Biochemist: The target is the ribonuclease VapC from Planctomycetota.

Target sequence: MTYWLDINVLVALFDAADAHHDAAHCWFAGVGAASWATCPITENGLIRVLSNPAYPTVFATPVDVTQRLRIFCSQPGHAFWSDVVSLTDSTLFDISRLRGHQQITDLYLAGLAARQGGRLATFDEHIPLGALVNVPRDVALVIPA

Starting minibinder: MMSKREALMEMIENNDMTDEALDLIEELIDEASSPEDIQFVYSAIVLARLSLVFSSGPEITREELRRYRDRARRRERRLAQ

This is the structural model for those sequences.
């Protein structure tokens, strides 16, 4: 089973002050490390979040975050998955079931996990799984906090 | 000639998490004199914790690294005063 790490899981892993930091590391060591994936959206998202000057707990440049991510992604069990799904594909996504623009990335990542045969690992209990077409609800795993 | 930071990062990248790596973390905490120094220490501890997952038979535990994280927080508070 390959776990697709949501941006909030990556943030929790890399930010020692994040409320989910210890839960993310415990889960990754016990479950996720055997096979996990990142994609351009999750990698870019992590870099953007942690290198934001307004982010209160990590003072890092884009260079610093990219280097840390490179080290993490060089480990055994990591897969890089390209963006092979489209939100415009009505055989996978029903966008009319979204409640707002803030759910777009979560829906995309759940659809990518479904297409690749993996599971989206997340701390967000409100992933818009109802907007996926013919996808089992266990496509997302909510990590216990 | 390799700096303490470079030596620690090489150990982390190679999943070589031994007592020497802990000694380097402790030294870097005690030598920290700026917010930038403390941020390097926090990032190194995070990466060390991840490296332990991939290390074959590591001598270091997560609890040991948690204690160093707490030590780094104490150093940070002292530098802010």
């Amino acid at each position: 089973m390959t776990y697709w790490l949501d941006i909030n899981v990556l943030v929790a892993l890399f930010d020692a002050a994040d409320a989910h930091h210890d839960a993310a590391h415990c889960w990754f060591a016990g479950v996720g490390a055997a096979s996990w994936a990142t994609c351009p959206i999750t990698e870019n998202g992590l870099i953007r979040v942690l290198s934001n000057p307004a982010y209160p707990t990590v003072f890092a440049t884009p260079v610093d975050v990219t280097q840390r991510l490179r080290i993490f992604c060089s480990q055994p069990g990591h897969a890089f998955w390209s963006d092979v799904v489209s939100l415009t594909d009505s055989t996978l996504f029903d966008i009319s079931r979204l409640r707002g623009h803030q759910q777009i990335t979560d829906l995309y990542l759940a659809g990518l996990a479904a297409r690749q045969g993996g599971r989206l690992a997340t701390f967000d209990e409100h992933i818009p799984l109802g907007a996926l077409v013919n996808v089992p609800r266990d496509v997302a795993l909510v990590i216990p906090a | 000639m390799m700096s303490k930071r470079e030596a620690l990062m090489e150990m982390i990248e190679n999943n070589d998490m031994t007592d020497e790596a802990l000694d380097l973390i402790e030294e870097l905490i005690d030598e920290a004199s700026s917010p930038e120094d403390i941020q390097f220490v926090y990032s190194a501890i995070v990466l060390a914790r991840l490296s332990l997952v991939f290390s074959s038979g590591p001598e270091i535990t997560r609890e040991e690294l948690r204690r160093y994280r707490d030590r780094a927080r104490r150093r940070e508070r002292r530098l802010a005063q």

Structural biologist: All structures and binding outcomes here are computed, not measured.

Biochemist: What's the verdict on the binder changes S43→Q and R62→Y: tighter, looser or the same?

Structural biologist: Tighter, by prediction. Q43, in the binder's third helix, keeps serine's packing against target R68 and adds a hydrogen bond, plausibly through its longer reach. Position 62 only grazes the target either way. Neither change is tested alone, but the pair becomes our template.

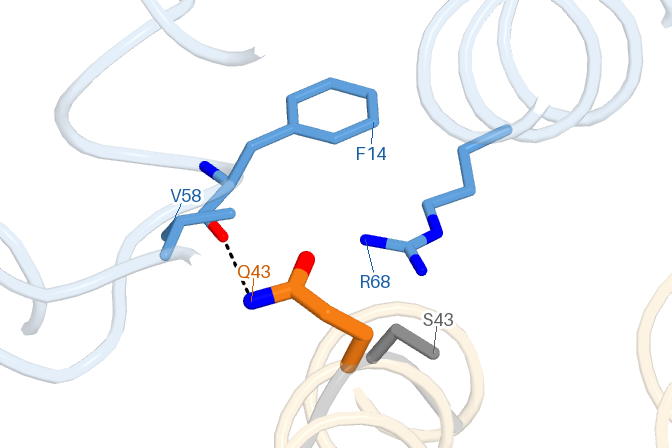
S43→Q near target F14, V58 and R68, with the old side chain gray, the new orange and target residues blue. Here and below, any dashes link polar atoms that lie close in one sampled model; the text goes by what most predictions agree on, which may be fewer bonds.

Biochemist: Would adding Q39→N, V46→S, L47→M and R49→H improve the template?

Structural biologist: No, it's a lateral move in the model, so the template stays. S46 gains hydrogen bonds to target R68 and the F14 backbone, and M47 reaches target I71. H49 trades a salt bridge with target D22 for a hydrogen bond to H21, while N39 largely leaves target F59. Gains and losses may cancel.

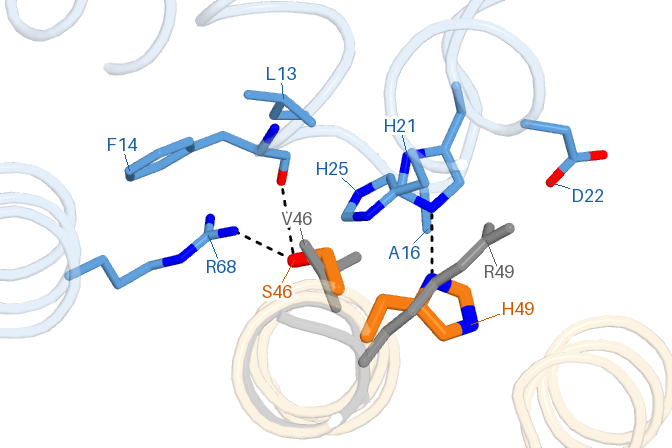
V46→S and R49→H near target F14, H21, D22 and R68.

Biochemist: With E13→D, N15→K, F54→L and R69→K, does the binder hold on as well?

Structural biologist: No, its predicted hold is far weaker, with no reliable placement. In the template, E13 pairs with target R70, N15 hydrogen-bonds to target Q75, and F54 lies against target F28, A33, Q75 and P76. Any of those could be disrupted.

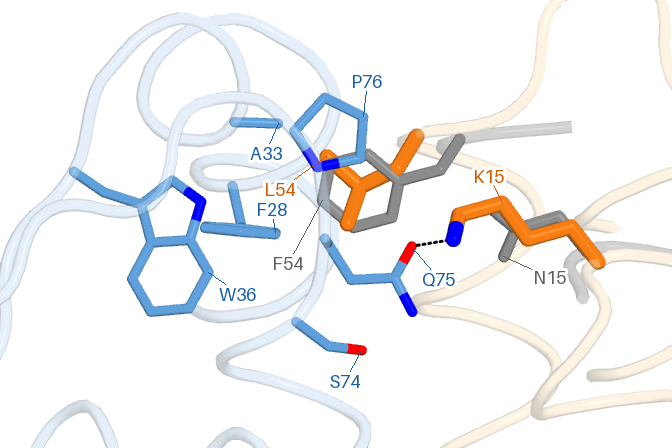
F54→L and N15→K near target F28, A33, Q75 and P76.

Biochemist: Do Q43→S, V46→D, R49→Y and A72→L make it bind better?

Structural biologist: No, modelled binding is far worse. D46 forms a salt bridge with target R68, but S43 loses its hydrogen bond there, and Y49 gives up target D22 to rest on A16 and H21. L72 makes no lasting contact. The binder shifts, pulling its L50 off target F28 and its F54 off A33 and P76, which may be the real cost.

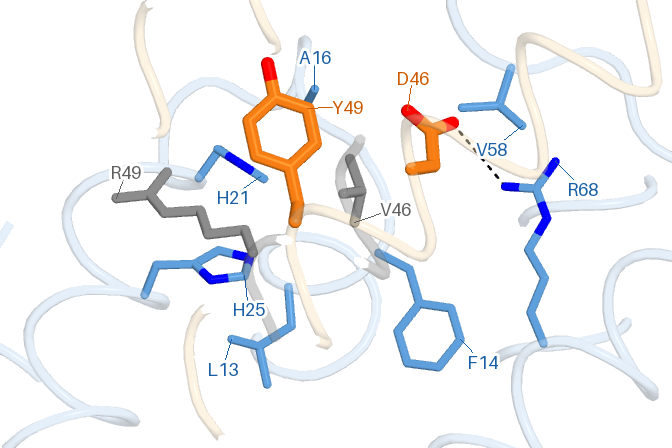
V46→D and R49→Y near target A16, H21 and R68.

Biochemist: Does a variant with E13→D, Q43→E, V46→I and L50→Y bind more tightly than the template?

Structural biologist: No, far less tightly by prediction, and its position is uncertain. The template's L50 nestles among target H25, F28 and F72. Tyrosine may be too bulky there, though the other changes could also contribute.

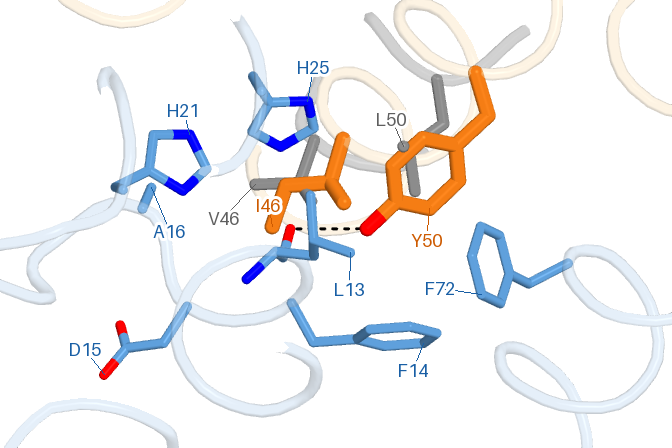
L50→Y and V46→I near target F14, H25 and F72.

Biochemist: Tighter, looser or the same with N15→S, L47→Q, F54→S and R69→Q?

Structural biologist: Much looser, the model says, with no dependable pose. L47 packs against target R68, and F54 against the patch around target F28. Making both polar plausibly sacrifices nonpolar burial.

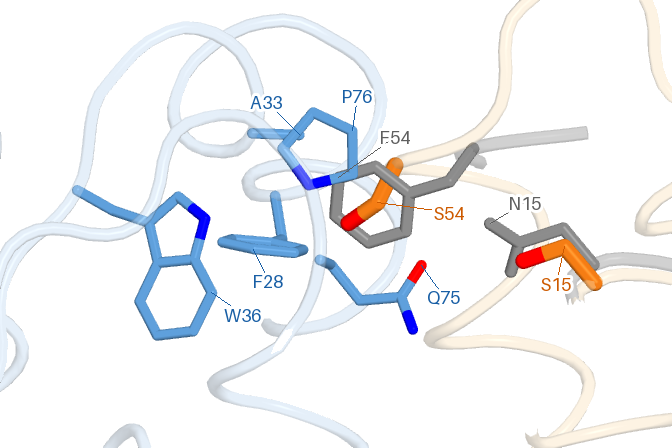
F54→S and N15→S near target F28, Q75 and P76.

Biochemist: Would V46→N with L50→I be an improvement?

Structural biologist: No, a predicted setback. N46 replaces packing on target F14 with a hydrogen bond to its backbone. I50 keeps target H25 and F72 but loses F28, so leucine's shape may fit better than isoleucine's earlier branch.

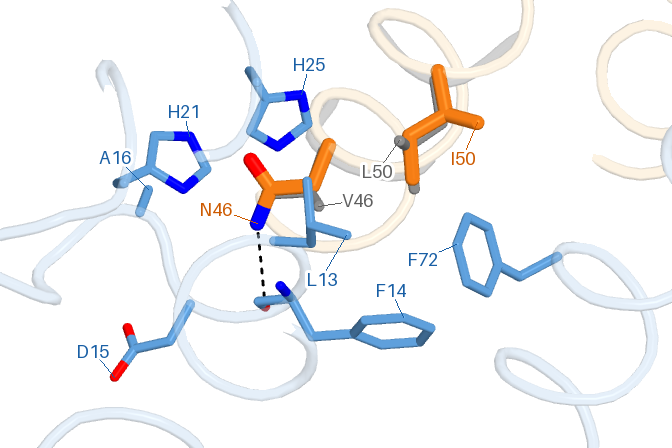
V46→N and L50→I near target F14, H25 and F72.

Biochemist: Does it hold on as well with E36→L, V46→S, F54→L and R69→K?

Structural biologist: No, far less well in the prediction, which finds no convincing arrangement. Binder E36 and R69 have little or no target contact, and S46 appeared in a neutral variant, so I suspect losing the F54 ring.

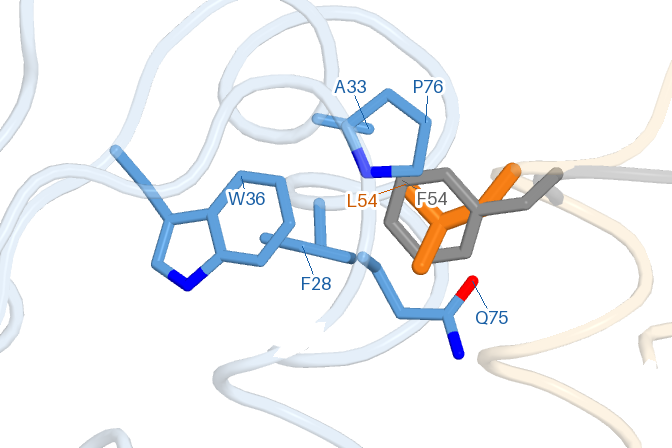
F54→L near target F28, A33, Q75 and P76.

Biochemist: Does binding go up with F54→Q and Y62→G?

Structural biologist: No, computed binding drops sharply. Q54 still touches target Q75 and P76, even hydrogen-bonding to the P76 backbone, but leaves F28 and A33. G62 loses a faint contact with target D22, and glycine could also destabilize the binder's fourth helix.

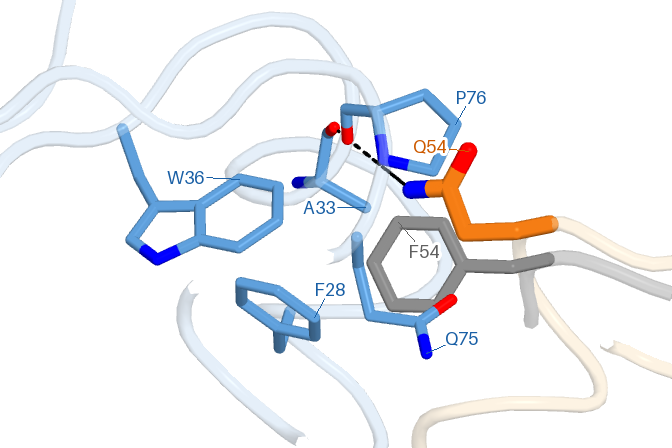
F54→Q near target F28, A33, Q75 and P76.

Biochemist: Is a variant with L50→V and F54→R tighter than the template?

Structural biologist: No, it's predicted to be far looser, without a trustworthy pose. Both original side chains meet target F28. Valine is shorter and arginine brings charge to a largely nonpolar patch, so either could spoil the fit.

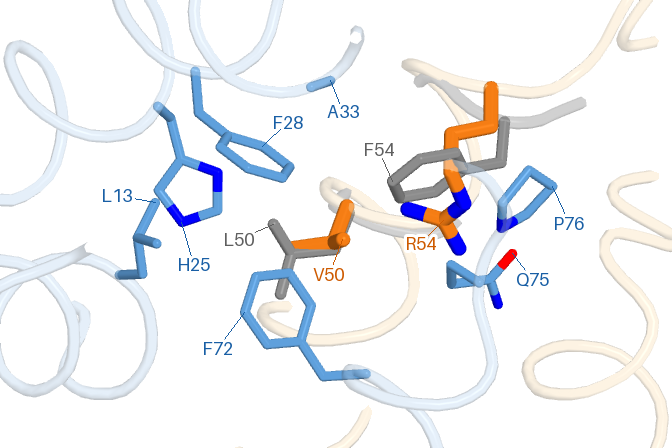
F54→R and L50→V, overlaid on the template's pose, near target H25, F28 and F72.

Biochemist: Your verdict on E13→R, F54→I and Y62→F?

Structural biologist: Far looser in the model, and the binder can't be placed reliably. Isoleucine keeps position 54 hydrophobic but lacks the broad ring. Position 13 also turns positive where it paired with target R70, so the cause is ambiguous.

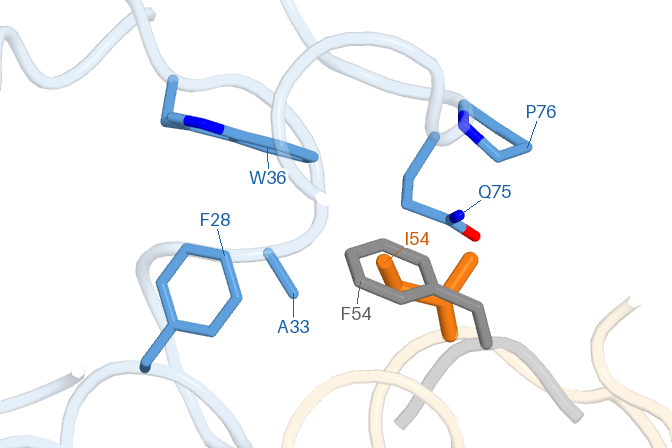
F54→I near target F28, A33, Q75 and P76.

Biochemist: Would switching to E36→A and F54→V help?

Structural biologist: No, it's a large predicted setback. V54 keeps target Q75 and P76 but misses F28 and A33, and new contacts from the binder's first helix don't compensate. Position 36 has no stable contact before or after, making this the clearest hint that the phenylalanine matters.

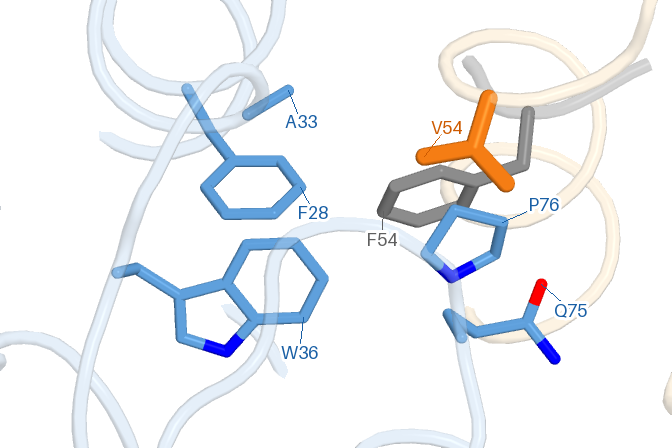
F54→V near target F28, A33, Q75 and P76.

Biochemist: With Q43→D, L47→Y and F54→S, is the hold as good?

Structural biologist: No, the modelled hold is much poorer, and the pose is unresolved. This alters two binder residues resting on target R68 and removes the ring beside target F28, so their effects can't be separated.

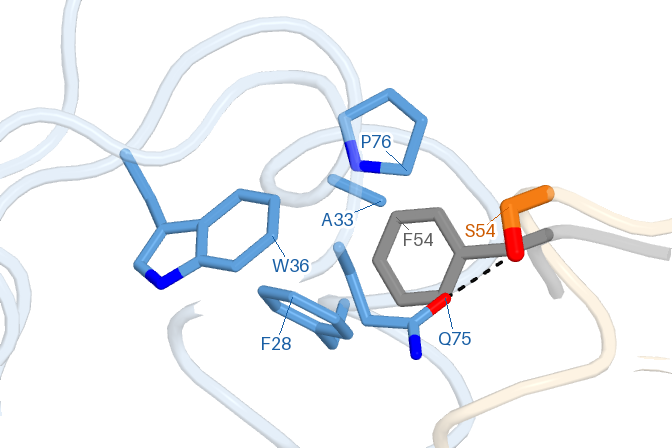
F54→S near target F28, A33, Q75 and P76.

Biochemist: Do I12→L, E36→D, L47→M and F54→H improve binding?

Structural biologist: No, predicted binding is far worse. L12 and D36 contribute little or no contact, and M47 adds target I71. H54 retains target Q75 and P76 but loses F28 and A33, suggesting a smaller, polar ring is a poor substitute.

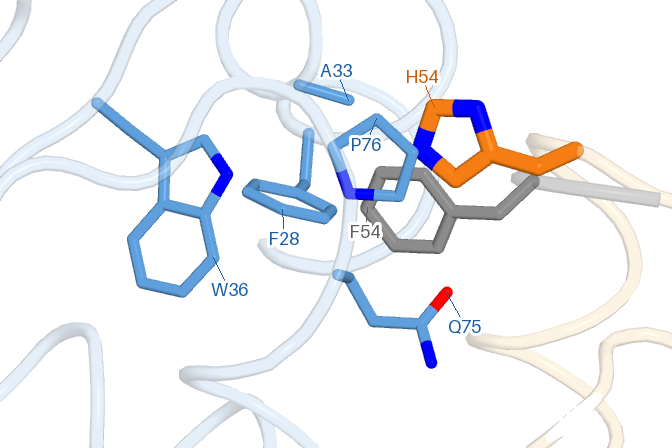
F54→H near target F28, A33, Q75 and P76.

Biochemist: Does the variant with Q39→N, L47→M and V53→I bind more tightly?

Structural biologist: Yes, more tightly by prediction, and it becomes the template. N39 stays on target F59, M47 adds target I71 to R68, and I53 reaches target F28 as well as A29. Fuller hydrophobic packing is a plausible reason, though no change is isolated.

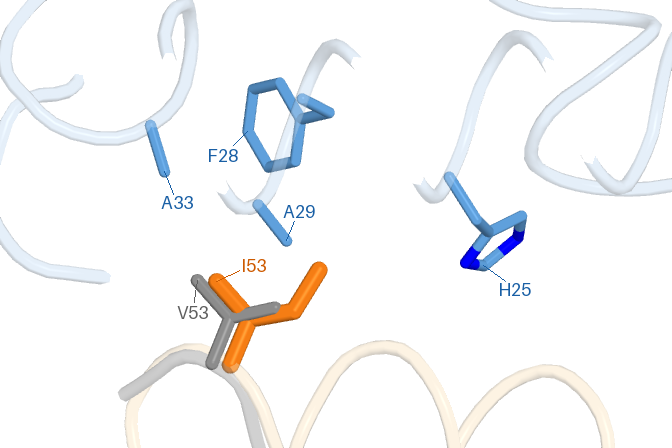
V53→I near target H25, F28, A29 and A33.

Biochemist: E13→F with R49→Q: tighter, looser or the same?

Structural biologist: Looser, as computed. F13 still packs on target I71 but loses the salt bridge to R70. Q49 loses arginine's bonds to target H21 and D22 and only brushes H21 and H25, apparently leaving that surface poorly covered.

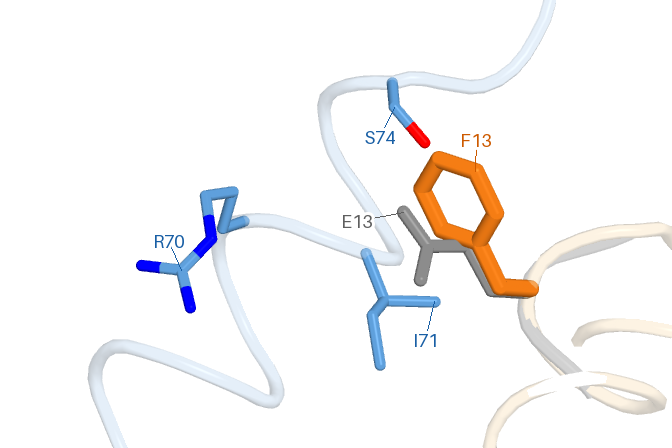
E13→F near target R70, I71 and S74.

Biochemist: Would D16→E, V46→D, R49→F and R69→F improve on the template?

Structural biologist: Yes, a predicted improvement, and we carry it forward. F49 covers target A16, H21 and H25, and F69 extends from target A16 to A17. D46 forms a salt bridge with target R68 and a hydrogen bond to the A16 backbone, despite the like charge of target D15 nearby. Binder E16 makes no lasting contact.

The salt bridges to target D22 from position 49 and to target R70 from E13 both disappear, so neither seems essential. D46 also appeared in a much poorer variant, so its value may depend on its neighbors.

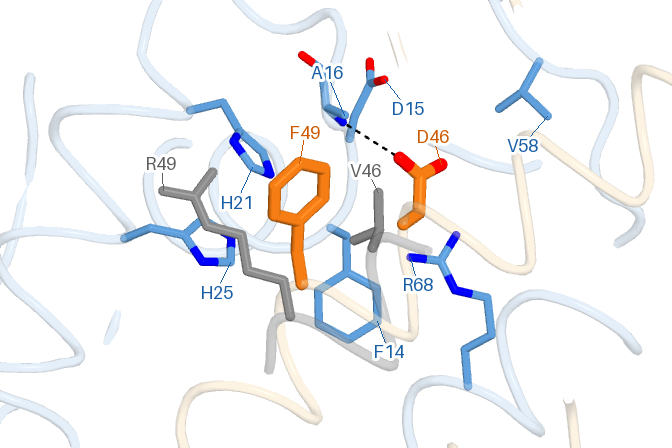
V46→D and R49→F near target D15, A16, H21, H25 and R68.

Biochemist: Does it hold on as well with E13→R and F69→L?

Structural biologist: Yes, about as well in the model, so the template stays. R13 packs on target I71 just as glutamate does, and L69 keeps target A16 while losing A17. Both positions look fairly tolerant here.

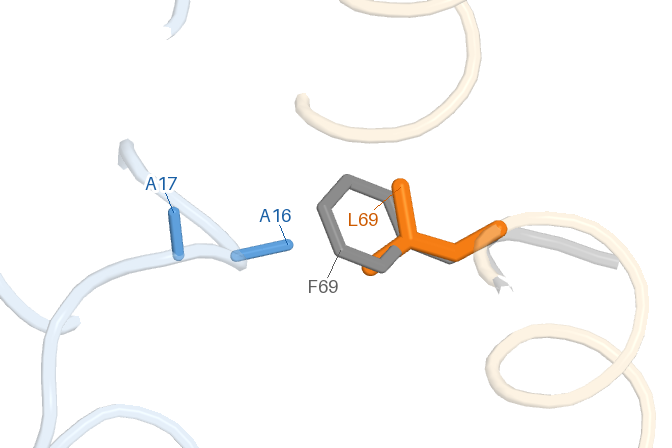
F69→L near target A16 and A17.

Biochemist: Which design is best overall?

Structural biologist: The current template, carrying D16→E, Q39→N, S43→Q, V46→D, L47→M, R49→F, V53→I, R62→Y and R69→F. It has a confidently modelled interface and is predicted to bind far better than the start.

Final sequence: MMSKREALMEMIENNEMTDEALDLIEELIDEASSPEDINFVYQAIDMAFLSLIFSSGPEITYEELRRYFDRARRRERRLAQ

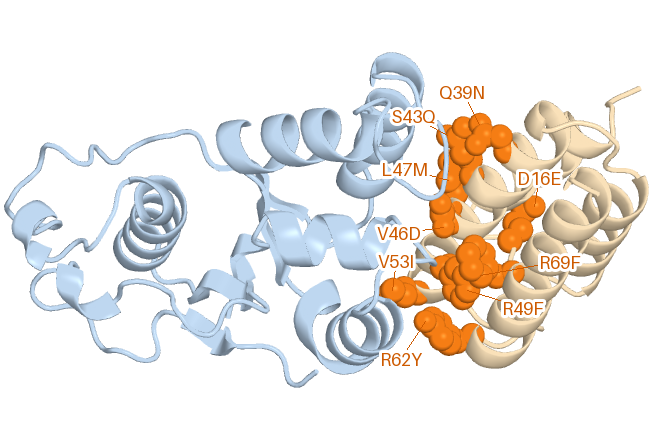
The final complex, with the target pale blue, the binder pale orange and side chains that differ from the start as orange spheres.

Biochemist: So what does this target want from a binder?

Structural biologist: The predictions favor a hydrophobic face on the binder's third helix: F54 against target F28, F72 and Q75; L50 against target L13, F14, H25 and F72; I53 against target F28 and A29; and F49 over target A16, H21 and H25.

Around it, they favor binder D46 and M47 at target R68, with the amides of N39 and Q43 bonding to the target F59 backbone. From the fourth helix, Y62 and R66 engage target H21 and D22, while phenylalanine or leucine at 69 covers target A16.

Avoid replacing binder F54 or L50. Every variant that does is predicted to bind worse, usually far worse, although each also carries other changes. And don't count on extra hydrogen bonds or salt bridges to make up for lost packing around target F28.